Student: The target is bacterial ribosomal RNA large subunit methyltransferase H: MKFTFLFVDKTHAKIWQATEAEYLERLSHFVKYEIKIIPPIKNKTPHECIRLESKKLIEHLNKSNNYIVILDKSGKTPSSEEMAAKLELWQSQSKNITFVIGGTFGLSKESVQKANFVWSLSNLTFTHEMVRTIMFEQLYRAFTIIKDLPYHY

The starting nanobody, numbered sequentially along its chain: QVQLQESGGGLVQAGGSLRLSCAASGSVLYVLRSGWYRQAPGKQRELLASISYGGRANYADSVKDRFTISRDNAKNTVYLQINSLKPEDTAVYYCNSLLVITNSPGGDYWGQGTQVTVSS

Folding the sequences together gives this model.
Amino acid sequence: MKFTFLFVDKTHAKIWQATEAEYLERLSHFVKYEIKIIPPIKNKTPHECIRLESKKLIEHLNKSNNYIVILDKSGKTPSSEEMAAKLELWQSQSKNITFVIGGTFGLSKESVQKANFVWSLSNLTFTHEMVRTIMFEQLYRAFTIIKDLPYHY
Amino acid sequence: QVQLQESGGGLVQAGGSLRLSCAASGSVLYVLRSGWYRQAPGKQRELLASISYGGRANYADSVKDRFTISRDNAKNTVYLQINSLKPEDTAVYYCNSLLVITNSPGGDYWGQGTQVTVSS
């Protein structure tokens, strides 16, 4: 099992770089991963940014047979235990997984429809940089549950 | 192409100082945890100091008061200041860093090493 993290833009804020790096370091003990960065669209309306960025995301997704997990508030909101059970099932099926997080303005409905699973962290709206850190922490937490390590209580 | 490159080694008199650098180059997003190691001929490679992305450092007892690890995340570079050098510090010094790389799998990378020679 290998993870591909497909993001629009890199993380710029130093505080989110630091937290992201912490959980990426922890994840490296459980899973091999790579990060793919799509350059953001600049100097356009929010709707044009979404459309053009989503077009590039879809092009990347179409080049792969990976199982597609897209982070979007329209998705299912599994508990930490449910997320661990999903991850364990995917691991048993030898899936390679692409996790997609959109840019500042989010994702098109067309790009979300490419998902095999749409994952909502909550009904709240977060910045895309915060979503990355939370996702990495939740993936780490899921591995600690699978491995019965002292982290999740 | 992703590489770690050490520099700053050389010949120095006992009691002297050197600053070693370990620079990551290529499509590197993050240099995560990093460590400085040394290996004298016929001995095992030993960990001297480690540093997290956020700057939290740990030291081997043998060097704790003489060596200082630091980092500049903007330059993807980790440093080892080595002070009050002794002939026993003569070794090849290596860095090891956990790298996050764009469009390629990351992992642990080693530099080729830099020689430090301390004359008495």

Tutor: All structures and binding outcomes here are computer predictions, not measurements.

Student: The first mutant changes the binder's tyrosine 30 to arginine, tyrosine 53 to leucine and proline 105 to valine. Is predicted binding increased, decreased or unchanged?

Tutor: Greatly decreased, so the starting design remains our reference. There, Tyr30 in CDR1 lies against the target's helical Gln17, Glu20 and Leu24, hydrogen-bonding to Glu20. Tyr53 in CDR2 covers target Ala18 and Ala21, while Pro105 in CDR3 only grazes the target. The mutant cannot be placed reliably. Losing both rings is a plausible cause, but the replacements cannot be separated.

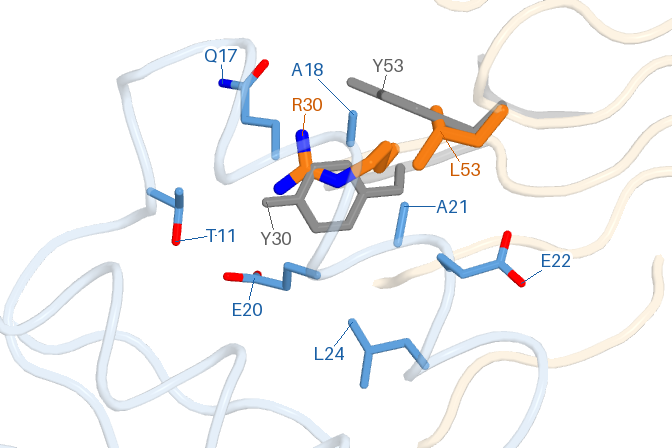
Tyrosine 30 to arginine and tyrosine 53 to leucine, overlaid on the earlier pose near target Glu20 and Ala21, with old side chains gray, new ones orange and target residues blue. Each close-up shows one of several predicted models, with close polar atoms joined by dashes; a bond that most other predictions lack is treated as absent in the text.

Student: Does glycine 106 to valine bring about stronger predicted binding than the reference?

Tutor: Yes, and this mutant becomes the reference. Gly106 in CDR3 hardly reaches Tyr33 on a target strand. Valine rests against that residue and forms a backbone-to-backbone hydrogen bond with it. Unlike flexible glycine, valine favors an extended backbone, which probably helps it pair with the strand.

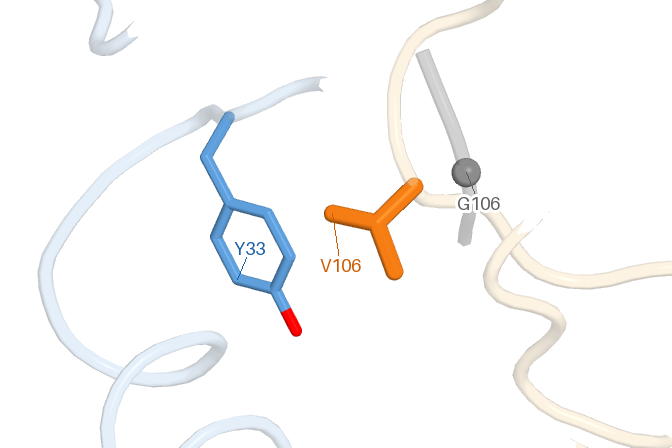
Glycine 106 to valine beside target Tyr33.

Student: Categorise leucine 32 to phenylalanine: is it expected to enhance affinity, reduce it or be neutral?

Tutor: It is expected to reduce affinity sharply. Both side chains at this CDR1 position meet target Ala21, Leu24 and Glu25. However, binder Tyr53 loses its contact with Ala18 and a backbone hydrogen bond to Glu25. The larger ring may be nudging its neighbors off the helix.

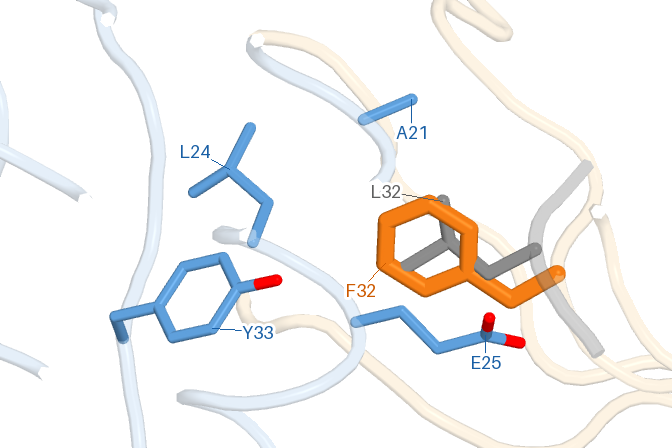
Leucine 32 to phenylalanine near target Ala21, Leu24 and Glu25.

Student: My colleague thinks isoleucine 101 to valine with threonine 102 to isoleucine will bind more poorly than the reference. Is that so?

Tutor: No, it is predicted to bind more strongly, and both CDR3 replacements are carried forward. Position 101 only brushes target Ile35 either way. Thr102 skims Ile35 and Ile37, whereas Ile102 settles against Ile37. Matching a hydrophobic side chain to a hydrophobic strand residue could explain the gain, though neither replacement is tested alone.

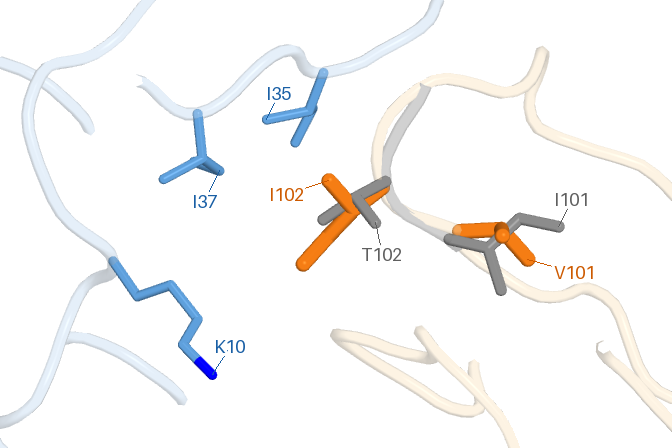
Threonine 102 to isoleucine and isoleucine 101 to valine near target Ile35 and Ile37.

Student: Is modelled binding worse or better with serine 52 to aspartate and valine 100 to lysine?

Tutor: Much worse, with no dependable binding arrangement. Ser52 in CDR2 sits at the edge of target Glu25, and Val100 in CDR3 leans on target Ile35. Aspartate could repel the glutamate, while lysine brings a charge to a nonpolar contact. Either or both might be responsible.

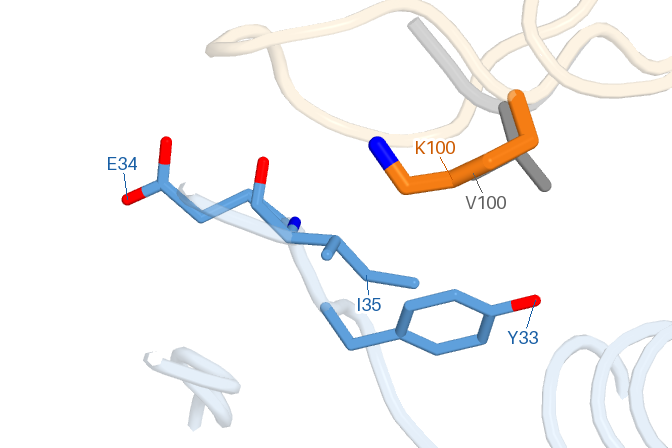
Valine 100 to lysine near target Tyr33, Glu34 and Ile35.

Student: Classify the predicted effect on binding of valine 28 to isoleucine, glycine 54 to valine and asparagine 103 to serine.

Tutor: Increased, and all three enter the reference. Binder position 28 in CDR1 makes no lasting contact before or after, and Val54 in CDR2 gains only a faint touch on target Ala18. Ser103 in CDR3 keeps asparagine's backbone hydrogen bond to target Ile35. Hydrogen bonds from binder Arg33 to target Ser28 and from binder Tyr53 to target Glu25 disappear, so the contacts do not explain the gain.

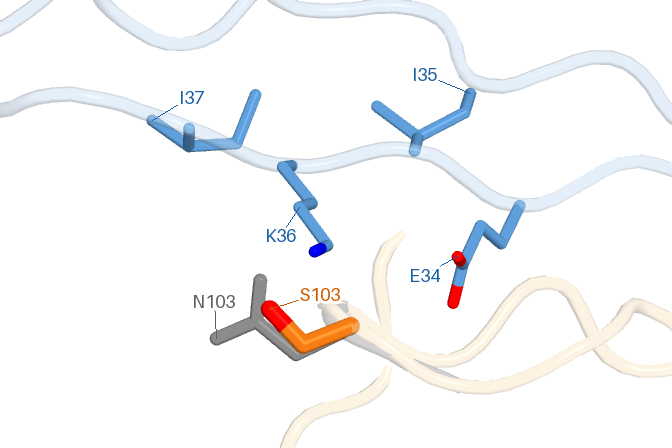
Asparagine 103 to serine beside target Glu34, Ile35, Lys36 and Ile37.

Student: Do leucine 32 to isoleucine, tyrosine 53 to serine and serine 104 to threonine strengthen predicted binding?

Tutor: No, it weakens greatly. Ile32 misses target Leu24. Ser53 gives up Ala18, although it hydrogen-bonds to Glu25, and binder Arg33 loses its backbone bond to that glutamate. Position 104 in CDR3 stays peripheral. Thinner coverage of the helix seems the likeliest cause.

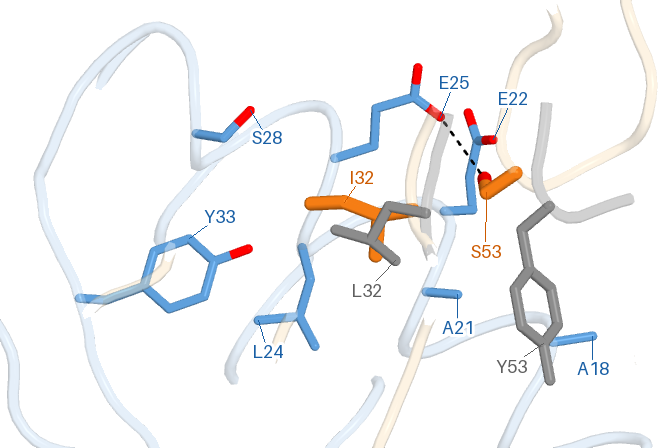
Leucine 32 to isoleucine and tyrosine 53 to serine near target Ala18, Ala21, Leu24 and Glu25.

Student: How would you categorise leucine 32 to serine with valine 106 to isoleucine?

Tutor: Strongly affinity-reducing, by prediction. Ile106 preserves valine's interactions with target Tyr33, so suspicion falls on Ser32, which trades leucine's packing along the helix for a hydrogen bond to Glu25. Binder Arg33 also regains its bond to target Ser28. These polar gains apparently cannot replace the nonpolar contact.

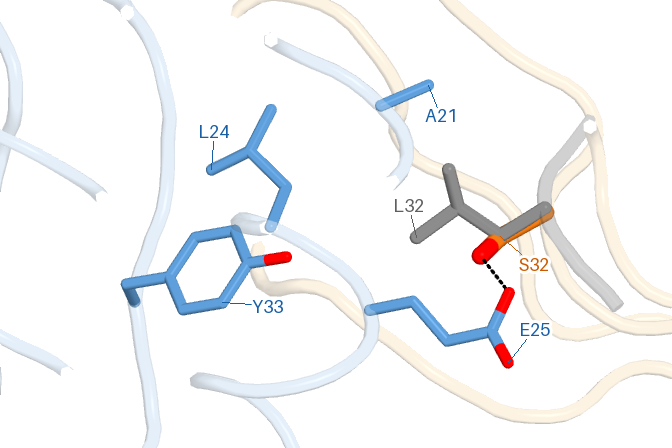
Leucine 32 to serine near target Ala21, Leu24 and Glu25.

Student: Would my colleague be right to expect poorer binding from leucine 98 to phenylalanine with serine 103 to threonine?

Tutor: Yes, the prediction is far poorer. In CDR3, Phe98 presses on target Ser28, which leucine scarcely reaches, and binder Arg33 and Tyr53 add contacts. But positions 103 and 106 lose their backbone bonds to target Ile35 and Tyr33, and binder Leu29 leaves target Lys10. Disrupted strand pairing probably outweighs the additions, whichever replacement causes it.

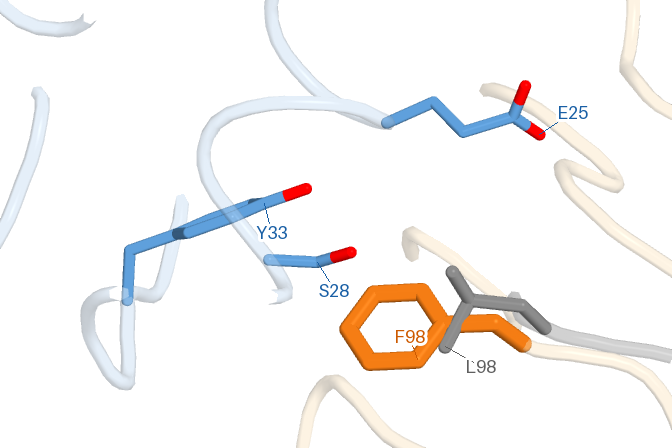
Leucine 98 to phenylalanine near target Glu25, Ser28 and Tyr33.

Student: Is predicted binding worse or better with tyrosine 53 to proline and serine 103 to glutamate?

Tutor: Worse. Pro53 keeps target Ala21 but exchanges Ala18 for Glu22 and Glu25. Glu103 retains the backbone bond and adds contact with target Lys36, while binder Ile102 leaves target Ile37. Binder Arg56 gains a salt bridge to target Glu22 but also nears the like-charged Arg26. The lost nonpolar contacts may matter more than the new ones.

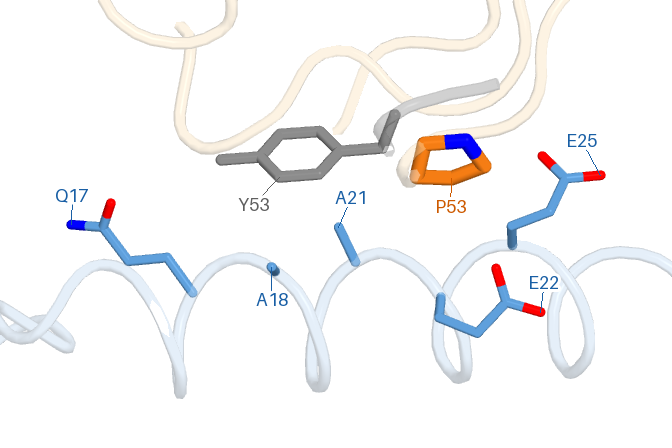
Tyrosine 53 to proline near target Ala18, Ala21, Glu22 and Glu25.

Student: Classify the predicted effect of tyrosine 53 to methionine alone.

Tutor: Binding is decreased. Methionine holds on to target Ala21 but not Ala18, as with serine and proline. Small alanines leave a flat patch on a helix, which a broad ring seems to cover better than a slender chain.

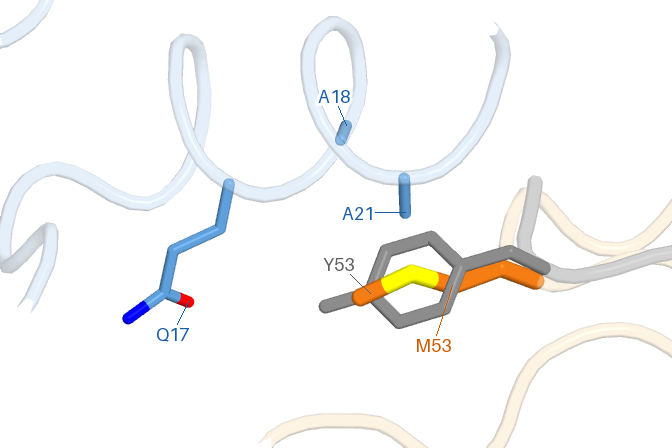
Tyrosine 53 to methionine near target Gln17, Ala18 and Ala21.

Student: Does tyrosine 30 to leucine give stronger modelled binding?

Tutor: No, it weakens. Leucine meets target Ala21 in place of Gln17, Glu20 and Leu24, and has no hydroxyl to offer Glu20. Binder Ile102 also loses target Ile37. Hydrophobicity alone appears insufficient at position 30.

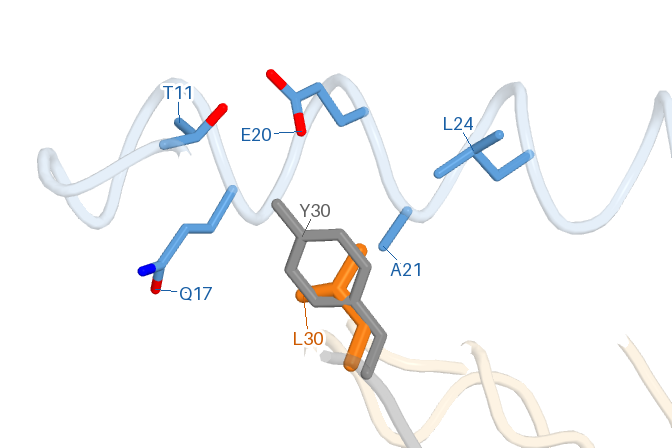
Tyrosine 30 to leucine near target Gln17, Glu20, Ala21 and Leu24.

Student: Which category fits tyrosine 30 to tryptophan with isoleucine 102 to valine?

Tutor: Predicted to be affinity-reducing. Tryptophan covers target Glu20, Ala21 and Leu24, but its hydrogen bond goes to the Gln17 backbone instead of Glu20. The shorter Val102 loses Ile37. Binder Leu29 also leaves target Lys10, though binder Arg56 pairs with Glu22. Either replacement could account for the decline.

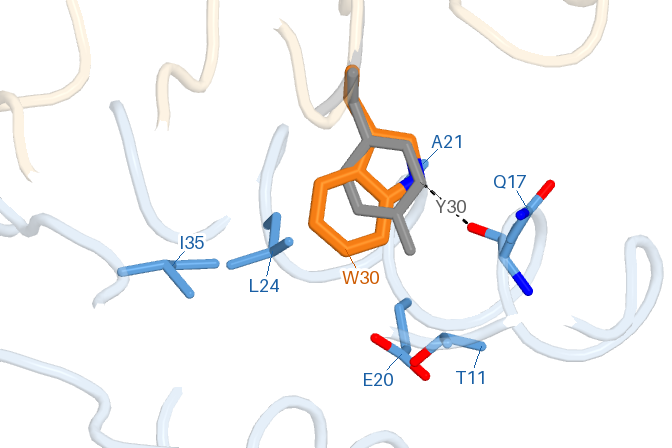
Tyrosine 30 to tryptophan near target Gln17, Glu20, Ala21 and Leu24.

Student: My colleague expects tyrosine 30 to glycine, leucine 98 to tryptophan and isoleucine 102 to valine to bind more poorly. What is your opinion?

Tutor: The prediction agrees by a wide margin, and yields no trustworthy pose. Glycine removes the ring that lies on the helix, valine shortens the reach toward target Ile37, and tryptophan adds bulk near target Ser28. Their individual effects remain unknown.

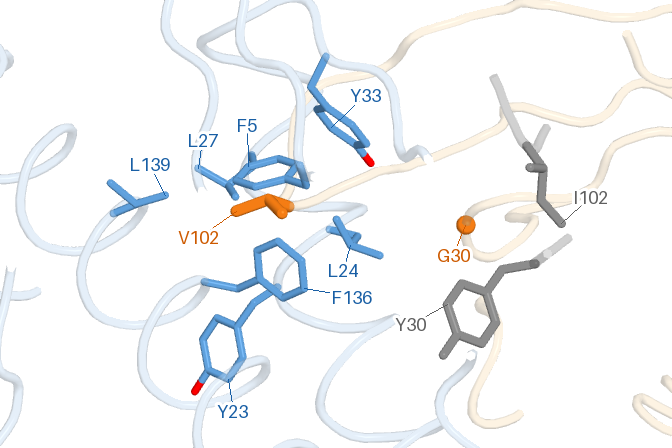
Tyrosine 30 to glycine and isoleucine 102 to valine, overlaid on the earlier pose, with target residues including Tyr23, Leu24 and Tyr33.

Student: Is predicted binding worse or better with proline 105 to leucine?

Tutor: Neither; it is about the same, so proline stays. Proline skirts target Tyr33 and Glu34, whereas leucine lies against Lys2, Lys32 and Tyr33. Extra contact with flexible, charged side chains may simply be worth little.

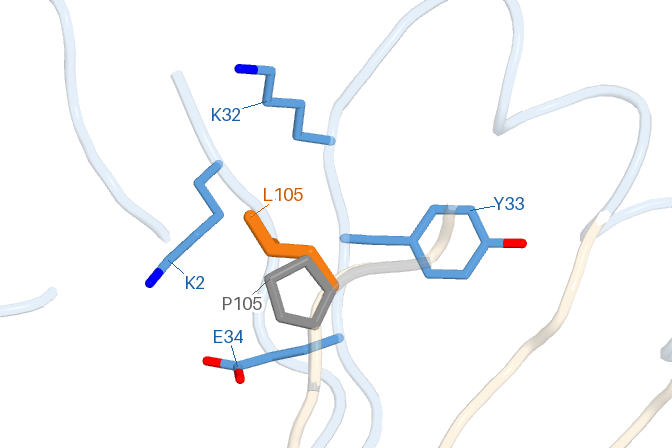
Proline 105 to leucine near target Lys2, Lys32, Tyr33 and Glu34.

Student: Classify the predicted effect of arginine 33 to lysine.

Tutor: Essentially unchanged, and arginine is retained. Both residues at this CDR1 position rest against target Glu25 and hydrogen-bond to it through their backbone, which may explain the tolerance. A new salt bridge from binder Arg56 to target Glu22 brings no evident benefit.

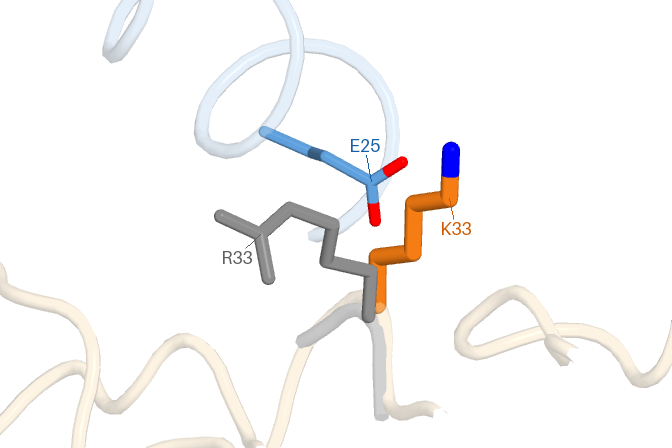
Arginine 33 to lysine beside target Glu25.

Student: Does leucine 32 to isoleucine with serine 103 to asparagine produce stronger predicted binding?

Tutor: No, it is weaker. Asn103 keeps the backbone bond to target Ile35, but Ile32 again misses Leu24. Binder Arg33 again loses its backbone bond to Glu25, this time forming a salt bridge with it. The repetition suggests that isoleucine's branching fits poorly, though Asn103 may contribute.

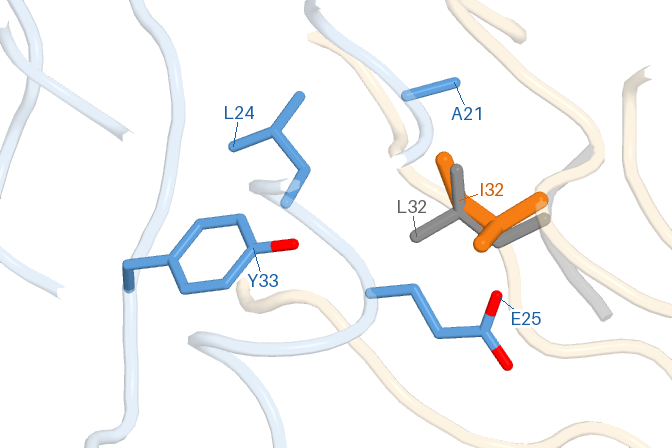
Leucine 32 to isoleucine near target Ala21, Leu24 and Glu25.

Student: Categorise tyrosine 30 to asparagine, isoleucine 102 to tyrosine and serine 103 to tryptophan.

Tutor: Strongly affinity-reducing in the prediction, with no credible placement on the target. Asparagine lacks tyrosine's reach across the helix, and two large rings might crowd the strand at target Ile35 and Ile37. Both explanations are tentative.

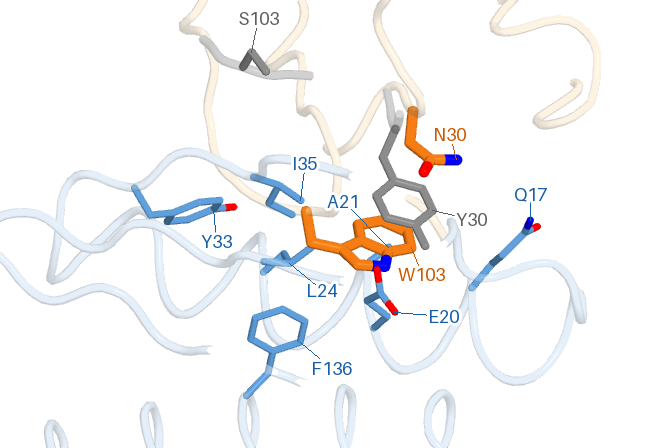
Serine 103 to tryptophan and tyrosine 30 to asparagine, overlaid on the earlier pose, with target residues including Glu20, Leu24 and Ile35.

Student: Which design is best overall?

Tutor: The reference carrying Ile28, Val54, Val101, Ile102, Ser103 and Val106. It has a confidently modelled interface and is predicted to bind far better than the starting nanobody: QVQLQESGGGLVQAGGSLRLSCAASGSILYVLRSGWYRQAPGKQRELLASISYVGRANYADSVKDRFTISRDNAKNTVYLQINSLKPEDTAVYYCNSLLVVISSPVGDYWGQGTQVTVSS

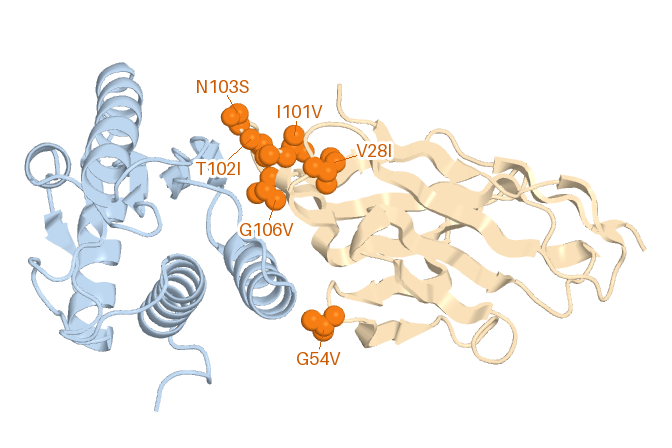
The final complex, with the target pale blue, the binder pale orange and side chains that differ from the start as orange spheres.

Student: What does this target want from a binder?

Tutor: The predictions favor gripping a helix and a strand together. On the helix, they favor binder Tyr30 for its ring and its bond to Glu20, Leu32 for its fit against Ala21, Leu24 and Glu25, and Tyr53 to span Ala18 and Ala21. Binder position 33 accepts arginine or lysine, bonding to Glu25 through its backbone.

Along the strand, they favor aliphatic side chains: binder Leu29 and Val100 on target Ile35, Ile102 on Ile37, and Val106 on Tyr33. Binder positions 103 and 106 supply backbone hydrogen bonds, with a small serine at 103 in the best design.

The predictions argue against changing leucine's size or shape at 32, giving up either tyrosine, or disturbing the strand pairing, and more tentatively against charge at 52 and 100 or bulk at 98. Extra salt bridges and peripheral contacts show no sign of compensating for losses at these central positions.